# Reading a nanobody's interface with a putative bacterial endonuclease

The target, a putative endonuclease from bacteria or possibly one domain of it: MKKSNVYLLTNKYNTVIYVGVTTDLVRRIYEHKTGVFRGFSYRYNCTKLVYYEEYSNMDMAIEREKQIKAGNRRRKEYLIRSTNPEWVDLAKEWLFPYV

The starting binder, a 124-residue nanobody: QVQLVESGGGLVQAGDSLTLSCAASGRTSSIDRVGWFRQHPGKEREFVASIRWSDGSTYYADSVKGRFTISRDDVKNMVYLQMNSLKPEDTAVYYCAALVRVPIGGGTILTRYWGQGTQVTVSS

Predicted starting complex, target first:
């Protein structure tokens, strides 16, 4: 079964939050950390993974991404604090090529 | 949880081939990917190769591309590292690692598990 994720990235100061969706979370986070994407998250150095949710299909993940993007910053902060109150990088020990 | 056991290490000569095996047991249905790392004496562990469980895609460190091949047997929950054209610089302890989905409350986190390692020594 192919899994999909919605995820939140932030910068080291926790001042900018990026919302994304993917079918391969581990690869997508590696690509953010190595600067492959040159969009918003790259522009603001959003490479710290602070929150993610998993869904059984991409349509559900896309709908959740839209819901989160439509919310204000306090709602995004509430999601993060619910499972990651210290705002640590949740991808710190993942199986990446060296970064 | 998940337990990983490496095997197949040993002493070989430069230019030889060797296959490492990693047997996964426990909650293996939640494996996201399995990888191999190695640790040279006095150094930190470094990435060697990984394979994604869902689609079989592979990634390799530049130092092993073209010489090493990672593969899997999803029926037996085995991951293999075929190492060809071995060099003395490949001498290290090789570790298998798995990234596994673990449920928490209303969500899932990805947790890393390590094996205990197997020694590979390549003599000139």
């Amino acid at each position: 079964m192919k899994k999909s994720n919605v995820y939140l990235l932030t910068n080291k100061y926790n001042t900018v939050i990026y919302v994304g969706v993917t079918t391969d979370l581990v690869r997508r986070i590696y690509e953010h950390k190595t600067g492959v994407f040159r969009g918003f998250s790259y522009r603001y150095n959003c490479t710290k993974l602070v929150y993610y949710e998993e869904y059984s299909n991409m349509d559900m993940a896309i709908e959740r991404e839209k819901q989160i993007k439509a919310g204000n910053r306090r709602r995004k902060e509430y999601l993060i604090r619910s499972t990651n109150p210290e705002w640590v990088d949740l991808a710190k020990e993942w199986l990446f090529p060296y970064v | 949880q998940v337990q990983l056991v490496e095997s197949g290490g040993g002493l070989v000569q430069a230019g030889d081939s060797l296959t490492l095996s990693c047997a996964a047991s426990g909650r293996t249905s939640s494996i996201d990917r399995v990888g191999w790392f190695r640790q040279h004496p006095g150094k930190e562990r470094e990435f060697v190769a990984s394979i994604r469980w869902s689609d079989g895609s592979t990634y390799y460190a530049d130092s092993v591309k073209g010489r090493f091949t990672i593969s899997r047997d999803d029926v037996k929950n085995m991951v293999y590292l075929q190492m060809n054209s071995l060099k003395p610089e490949d001498t290290a302890v090789y570790y298998c690692a798995a990234l596994v989905r673990v449920p928490i409350g209303g969500g899932t986190i990805l947790t890393r598990y390590w094996g205990q390692g197997t020694q590979v020594t390549v003599s000139s």

The site spans the target's Thr23 to Arg27, a strand carrying Tyr52 and Glu54, and a C-terminal loop including Glu93 to Pro97. The binder's CDR1 and CDR2 loops meet the first stretch, CDR3 reaches the strand and the loop, and framework residues Phe37 and Phe47 also rest on the loop. Numbering is sequential along each chain and follows no antibody scheme.

Every structure and effect described here is computed, not measured. Each variant is made from, and compared with, the best design so far, called the parent sequence.

## CDR3 and the target's strand

I109R leaves the binder's predicted hold on the target far tighter. The binder's Ile109 only grazes target Tyr52, whereas arginine lies against that residue and hydrogen-bonds to its backbone and to target Thr83. A long stem ending in hydrogen-bond donors appears to suit this partly aromatic, partly polar spot. The variant becomes the parent sequence.

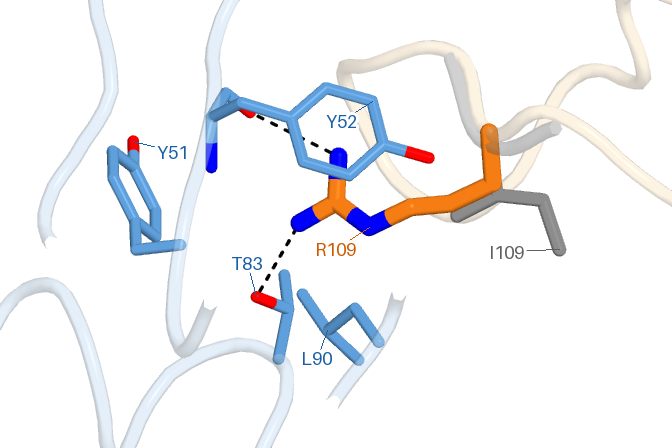
I109R near target Tyr52 and Thr83, with the old side chain gray, the new one orange and target residues blue. In every panel, a dashed line is a polar contact in that particular model; the text counts only contacts that most of the models share.

For G107E, the computed verdict is an improved binder. The binder's Gly107 has no steady contact, while glutamate hydrogen-bonds to target Tyr51, and the binder's Thr108 now meets target Glu54. These gains apparently outweigh placing a negative charge near target Glu53. Glu107 is carried forward.

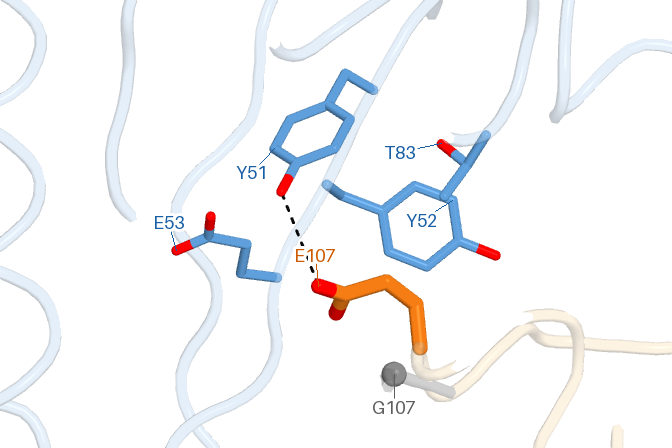
G107E with target Tyr51, Tyr52, Glu53 and Thr83.

With R109H, the complex is predicted to form far less readily. Histidine still rests on target Tyr52 but lacks arginine's hydrogen bonds, and the binder's Glu107 loses its bond to target Tyr51. Packing alone seems insufficient here, and the parent sequence stands.

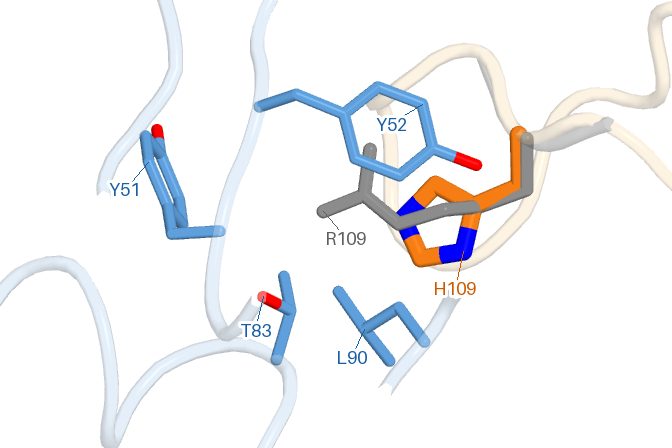
R109H beside target Tyr51, Tyr52 and Thr83.

Following R109K, the target is expected to be bound far worse than by the parent sequence. Lysine keeps the positive charge but only brushes target Tyr52, and the hydrogen bonds from binder positions 109 and 107 disappear. This suggests that arginine's broad, flat guanidinium group offers something charge alone cannot.

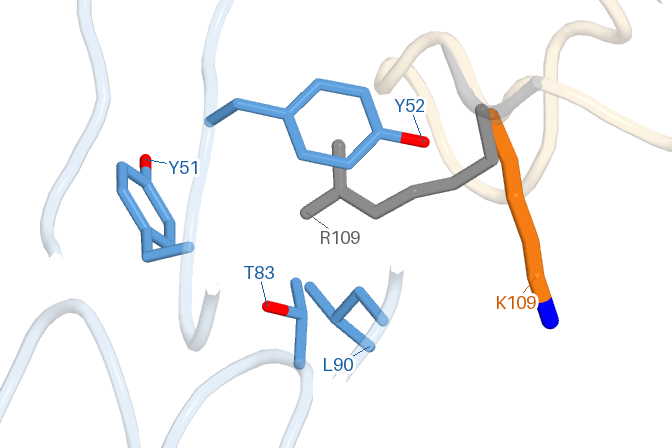
R109K beside target Tyr51, Tyr52 and Thr83.

Together, R109Y and R112W leave the modelled hold far looser. In the parent sequence, Arg112 forms a salt bridge with target Glu93, so this pair removes polar anchors from both the target's strand and its loop. The variant cannot be placed reliably, which leaves no new contacts to interpret and no way to divide the blame.

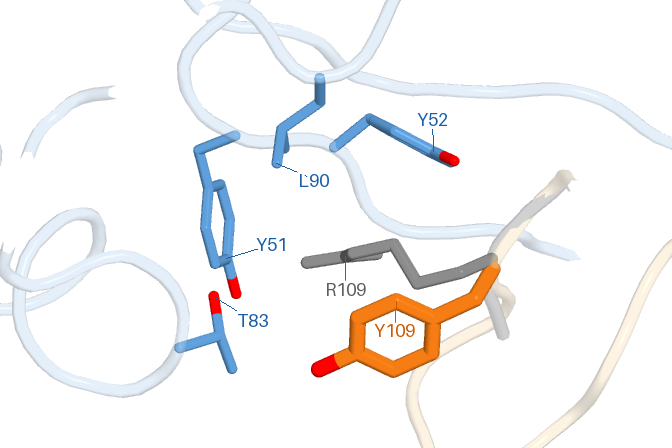
R109Y, overlaid on the parent sequence's pose, near target Tyr52 and Thr83.

The computed verdict on R109F is a greatly impaired binder. Phenylalanine touches target Thr83, but its ring cannot replace arginine's hydrogen bonds. The binder's Glu107 and Thr108 also lose their contacts with the strand, so the disturbance seems to spread along CDR3. Arg109 stays.

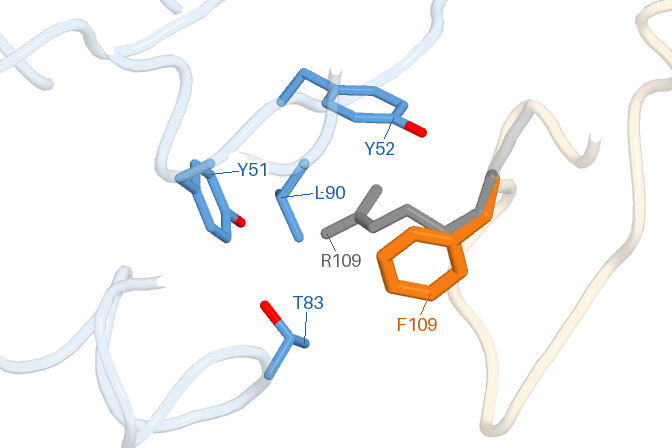
R109F among target Tyr51, Tyr52, Thr83 and Leu90.

## CDR2, CDR3 and the target's aromatic residues

With Y59M and E107I together, the complex is predicted to form far more readily. In CDR2, Tyr59 lies against target Arg27 and Tyr98, while its replacement settles against target Tyr30 and Phe96. In CDR3, Ile107 gives up glutamate's hydrogen bond, packs against target Tyr51 and Thr83, and removes the like charge near target Glu53.

The binder also shifts, bringing its Arg33 and Phe47 against target Leu95, and Phe47 against target Phe96. Better nonpolar packing and less repulsion are plausible causes, but neither substitution can be credited alone. Both enter the parent sequence.

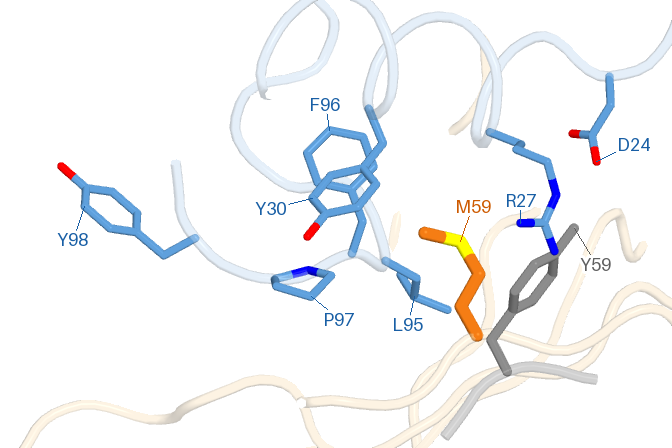
Y59M with target Arg27, Tyr30, Phe96 and Tyr98.

After R109S, the target is expected to be bound worse than by this new parent sequence. Serine makes only glancing contact with target Tyr52 and is probably too short to reproduce arginine's hydrogen bonds. The binder's Ile107 also comes off target Tyr51. The substitution is dropped.

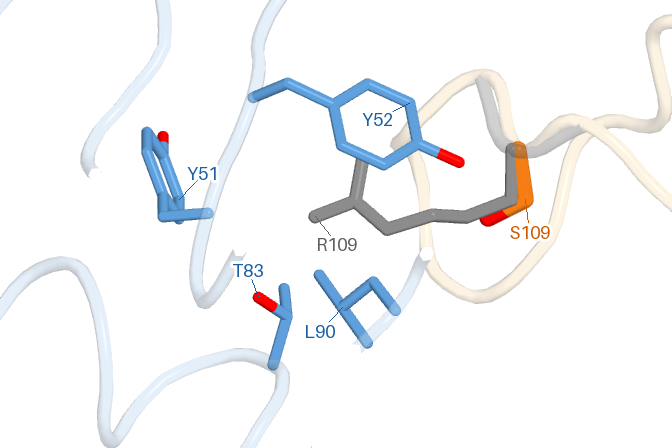
R109S near target Tyr51, Tyr52 and Thr83.

M59E loosens the predicted hold. Glutamate gains a salt bridge with target Arg27 but gives up methionine's contacts with target Tyr30 and Phe96, and the binder's Thr58 loses its backbone hydrogen bond to that arginine. The new charge pair apparently fails to repay these losses, so Met59 stays.

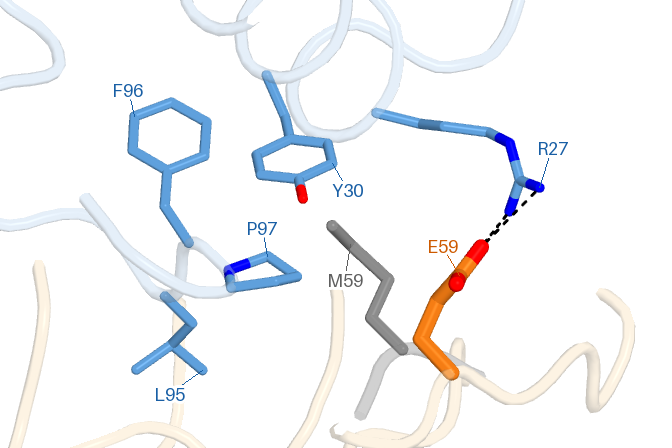
M59E with target Arg27, Tyr30 and Phe96.

For L110I, the computed verdict is a much poorer binder. Either side chain lies against target Trp94, and the backbone hydrogen bond to target Tyr52 survives. However, the backbone bond to Trp94 goes, as does the contact between binder Ile107 and target Tyr51. Isoleucine branches closer to the backbone and may therefore distort this part of CDR3. Leu110 is retained.

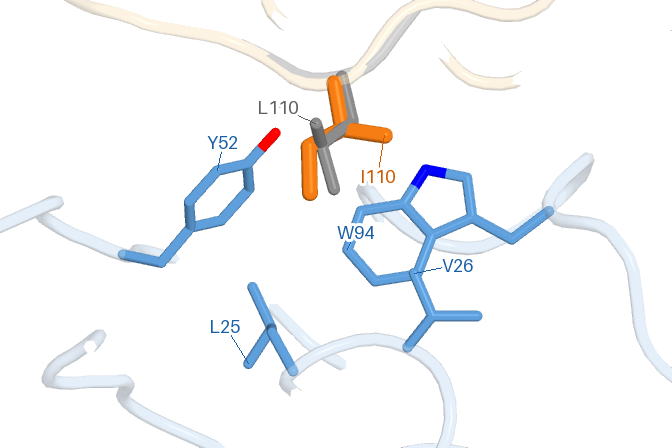
L110I among target Leu25, Val26, Tyr52 and Trp94.

With S57N, the modelled complex forms about as readily as before. The binder's Ser57 skims target Asp24 and Arg27, and asparagine skims only Arg27, as fits a peripheral position. The backbone bond from binder Leu110 to target Trp94 is lost here too, so that loss alone is unlikely to explain L110I. The parent sequence is unchanged.

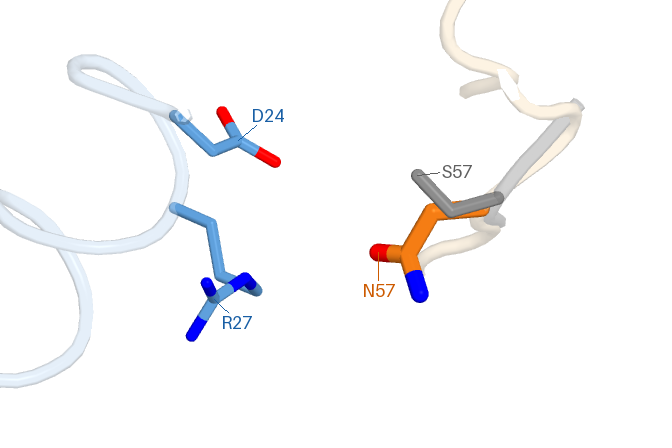
S57N beside target Asp24 and Arg27.

Following D55E and R109Y, the target is expected to be bound worse. The binder's Asp55 forms a salt bridge with target Lys2, whereas the longer glutamate sits near the like charge of target Asp24. Tyr109 only grazes target Tyr52 and Thr83, without arginine's hydrogen bonds. Either change could be responsible, and neither is kept.

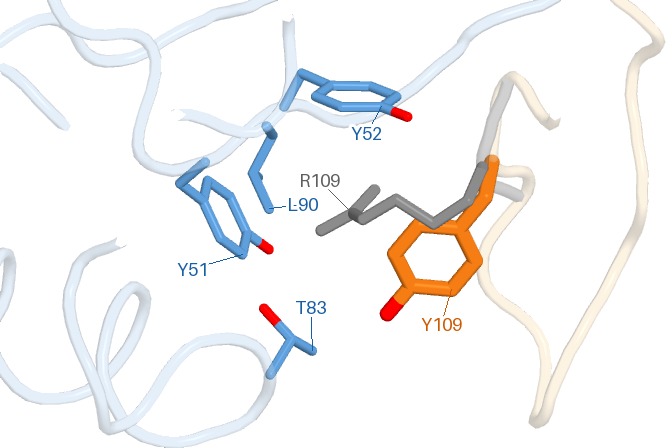
R109Y with target Tyr51, Tyr52, Thr83 and Leu90.

## Around the target's Leu95 and its charged residues

G35R combined with D55S leaves the predicted hold far looser. Gly35 in CDR1 lies just within reach of target Leu95, where arginine may not fit, and serine at binder position 55 lacks the charge to pair with target Lys2. These explanations remain conjecture because the variant has no dependable modelled position. It is set aside.

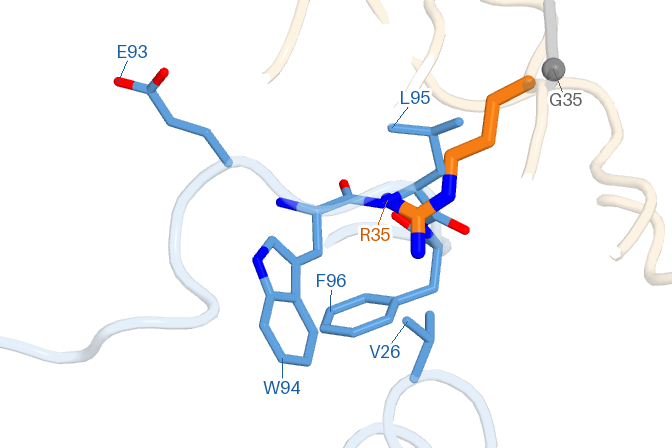
G35R, overlaid on the parent sequence's pose, near target Val26, Trp94 and Leu95.

The computed verdict on V34L is a roughly equivalent binder. Valine and leucine at this CDR1 position each make only marginal contact with target Leu95, so the extra carbon seems to add nothing useful. Val34 remains.

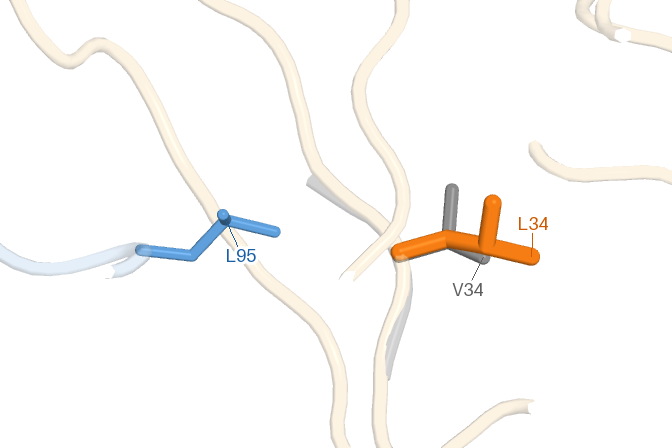
V34L next to target Leu95.

With R101K, the complex is predicted to form about as readily. Lysine preserves this CDR3 residue's packing and salt bridge with target Glu54, although it lies near the like charge of target Lys3. In contrast to position 109, either positive side chain appears to serve. The parent sequence keeps Arg101.

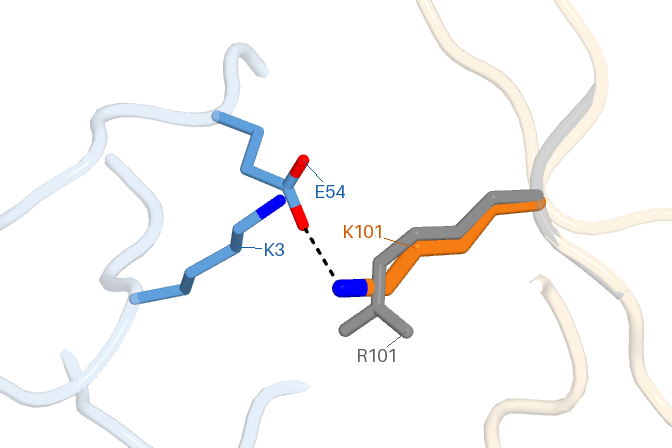
R101K with target Lys3 and Glu54.

Following R33Y, the target is expected to be bound about as well as by the parent sequence. The binder's Arg33 forms a salt bridge with target Asp24 and touches target Val26 and Leu95. Tyrosine hydrogen-bonds to Asp24 and keeps the Val26 contact, while the binder's Ser50 takes up contact with Leu95. The exchanges seem to balance, and the substitution is not adopted.

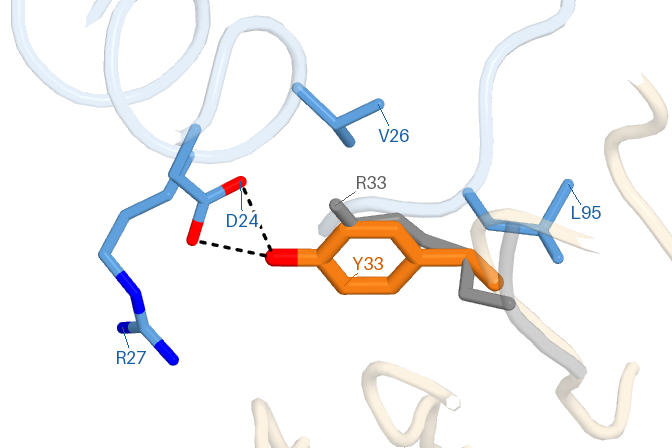
R33Y among target Asp24, Val26, Arg27 and Leu95.

R112N leaves the modelled hold much looser. Asparagine retains the hydrogen bond to the backbone of target Glu93, but loses the salt bridge and the packing against target Glu93 and Leu95. Arginine's charge and length probably both contribute, and Arg112 stays.

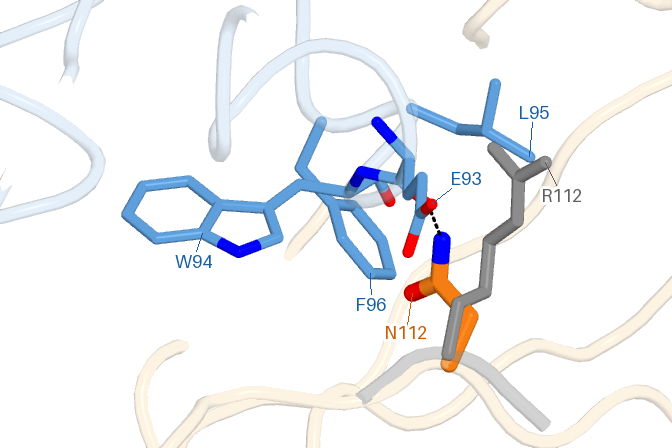
R112N beside target Glu93, Trp94, Leu95 and Phe96.

## What this target wants from a binder

The best design overall carries Y59M, G107I and I109R relative to the start. It is predicted to bind far better, and its interface is modelled with confidence.

Its sequence: QVQLVESGGGLVQAGDSLTLSCAASGRTSSIDRVGWFRQHPGKEREFVASIRWSDGSTMYADSVKGRFTISRDDVKNMVYLQMNSLKPEDTAVYYCAALVRVPIGGITRLTRYWGQGTQVTVSS

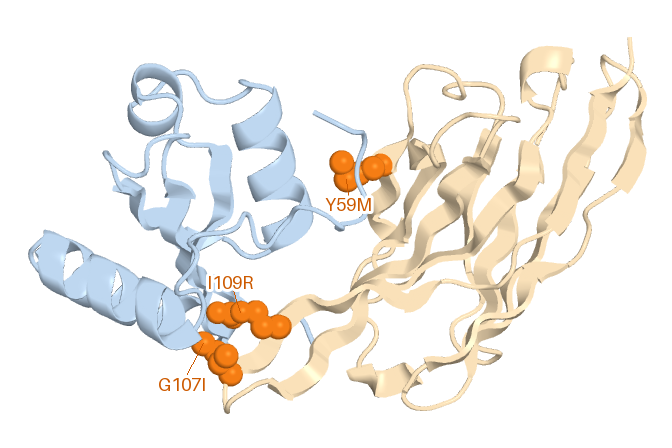
The whole final complex, with the target pale blue, the binder pale orange and side chains that differ from the start as orange spheres.

The predictions favor a CDR3 that ties the target's strand to its C-terminal loop. Binder position 109 calls for arginine, which hydrogen-bonds to target Tyr52 and Thr83 as no tested alternative does. Position 110 prefers leucine to isoleucine against target Trp94, and position 112 favors a long, positive side chain at target Glu93.

Around these anchors, the predictions favor nonpolar Met59 and Ile107, introduced as a pair, against the target's aromatic residues, with framework Phe37 and Phe47 covering target Leu95. Binder positions 33, 34, 57 and 101 tolerate the substitutions tried, without clear gain.

The computed results argue against trading Met59's packing for a salt bridge and, less certainly, against crowding position 35 or disturbing Asp55. They also warn against assuming that a similar side chain is safe at an anchor, since R109K and L110I each carry a large predicted cost.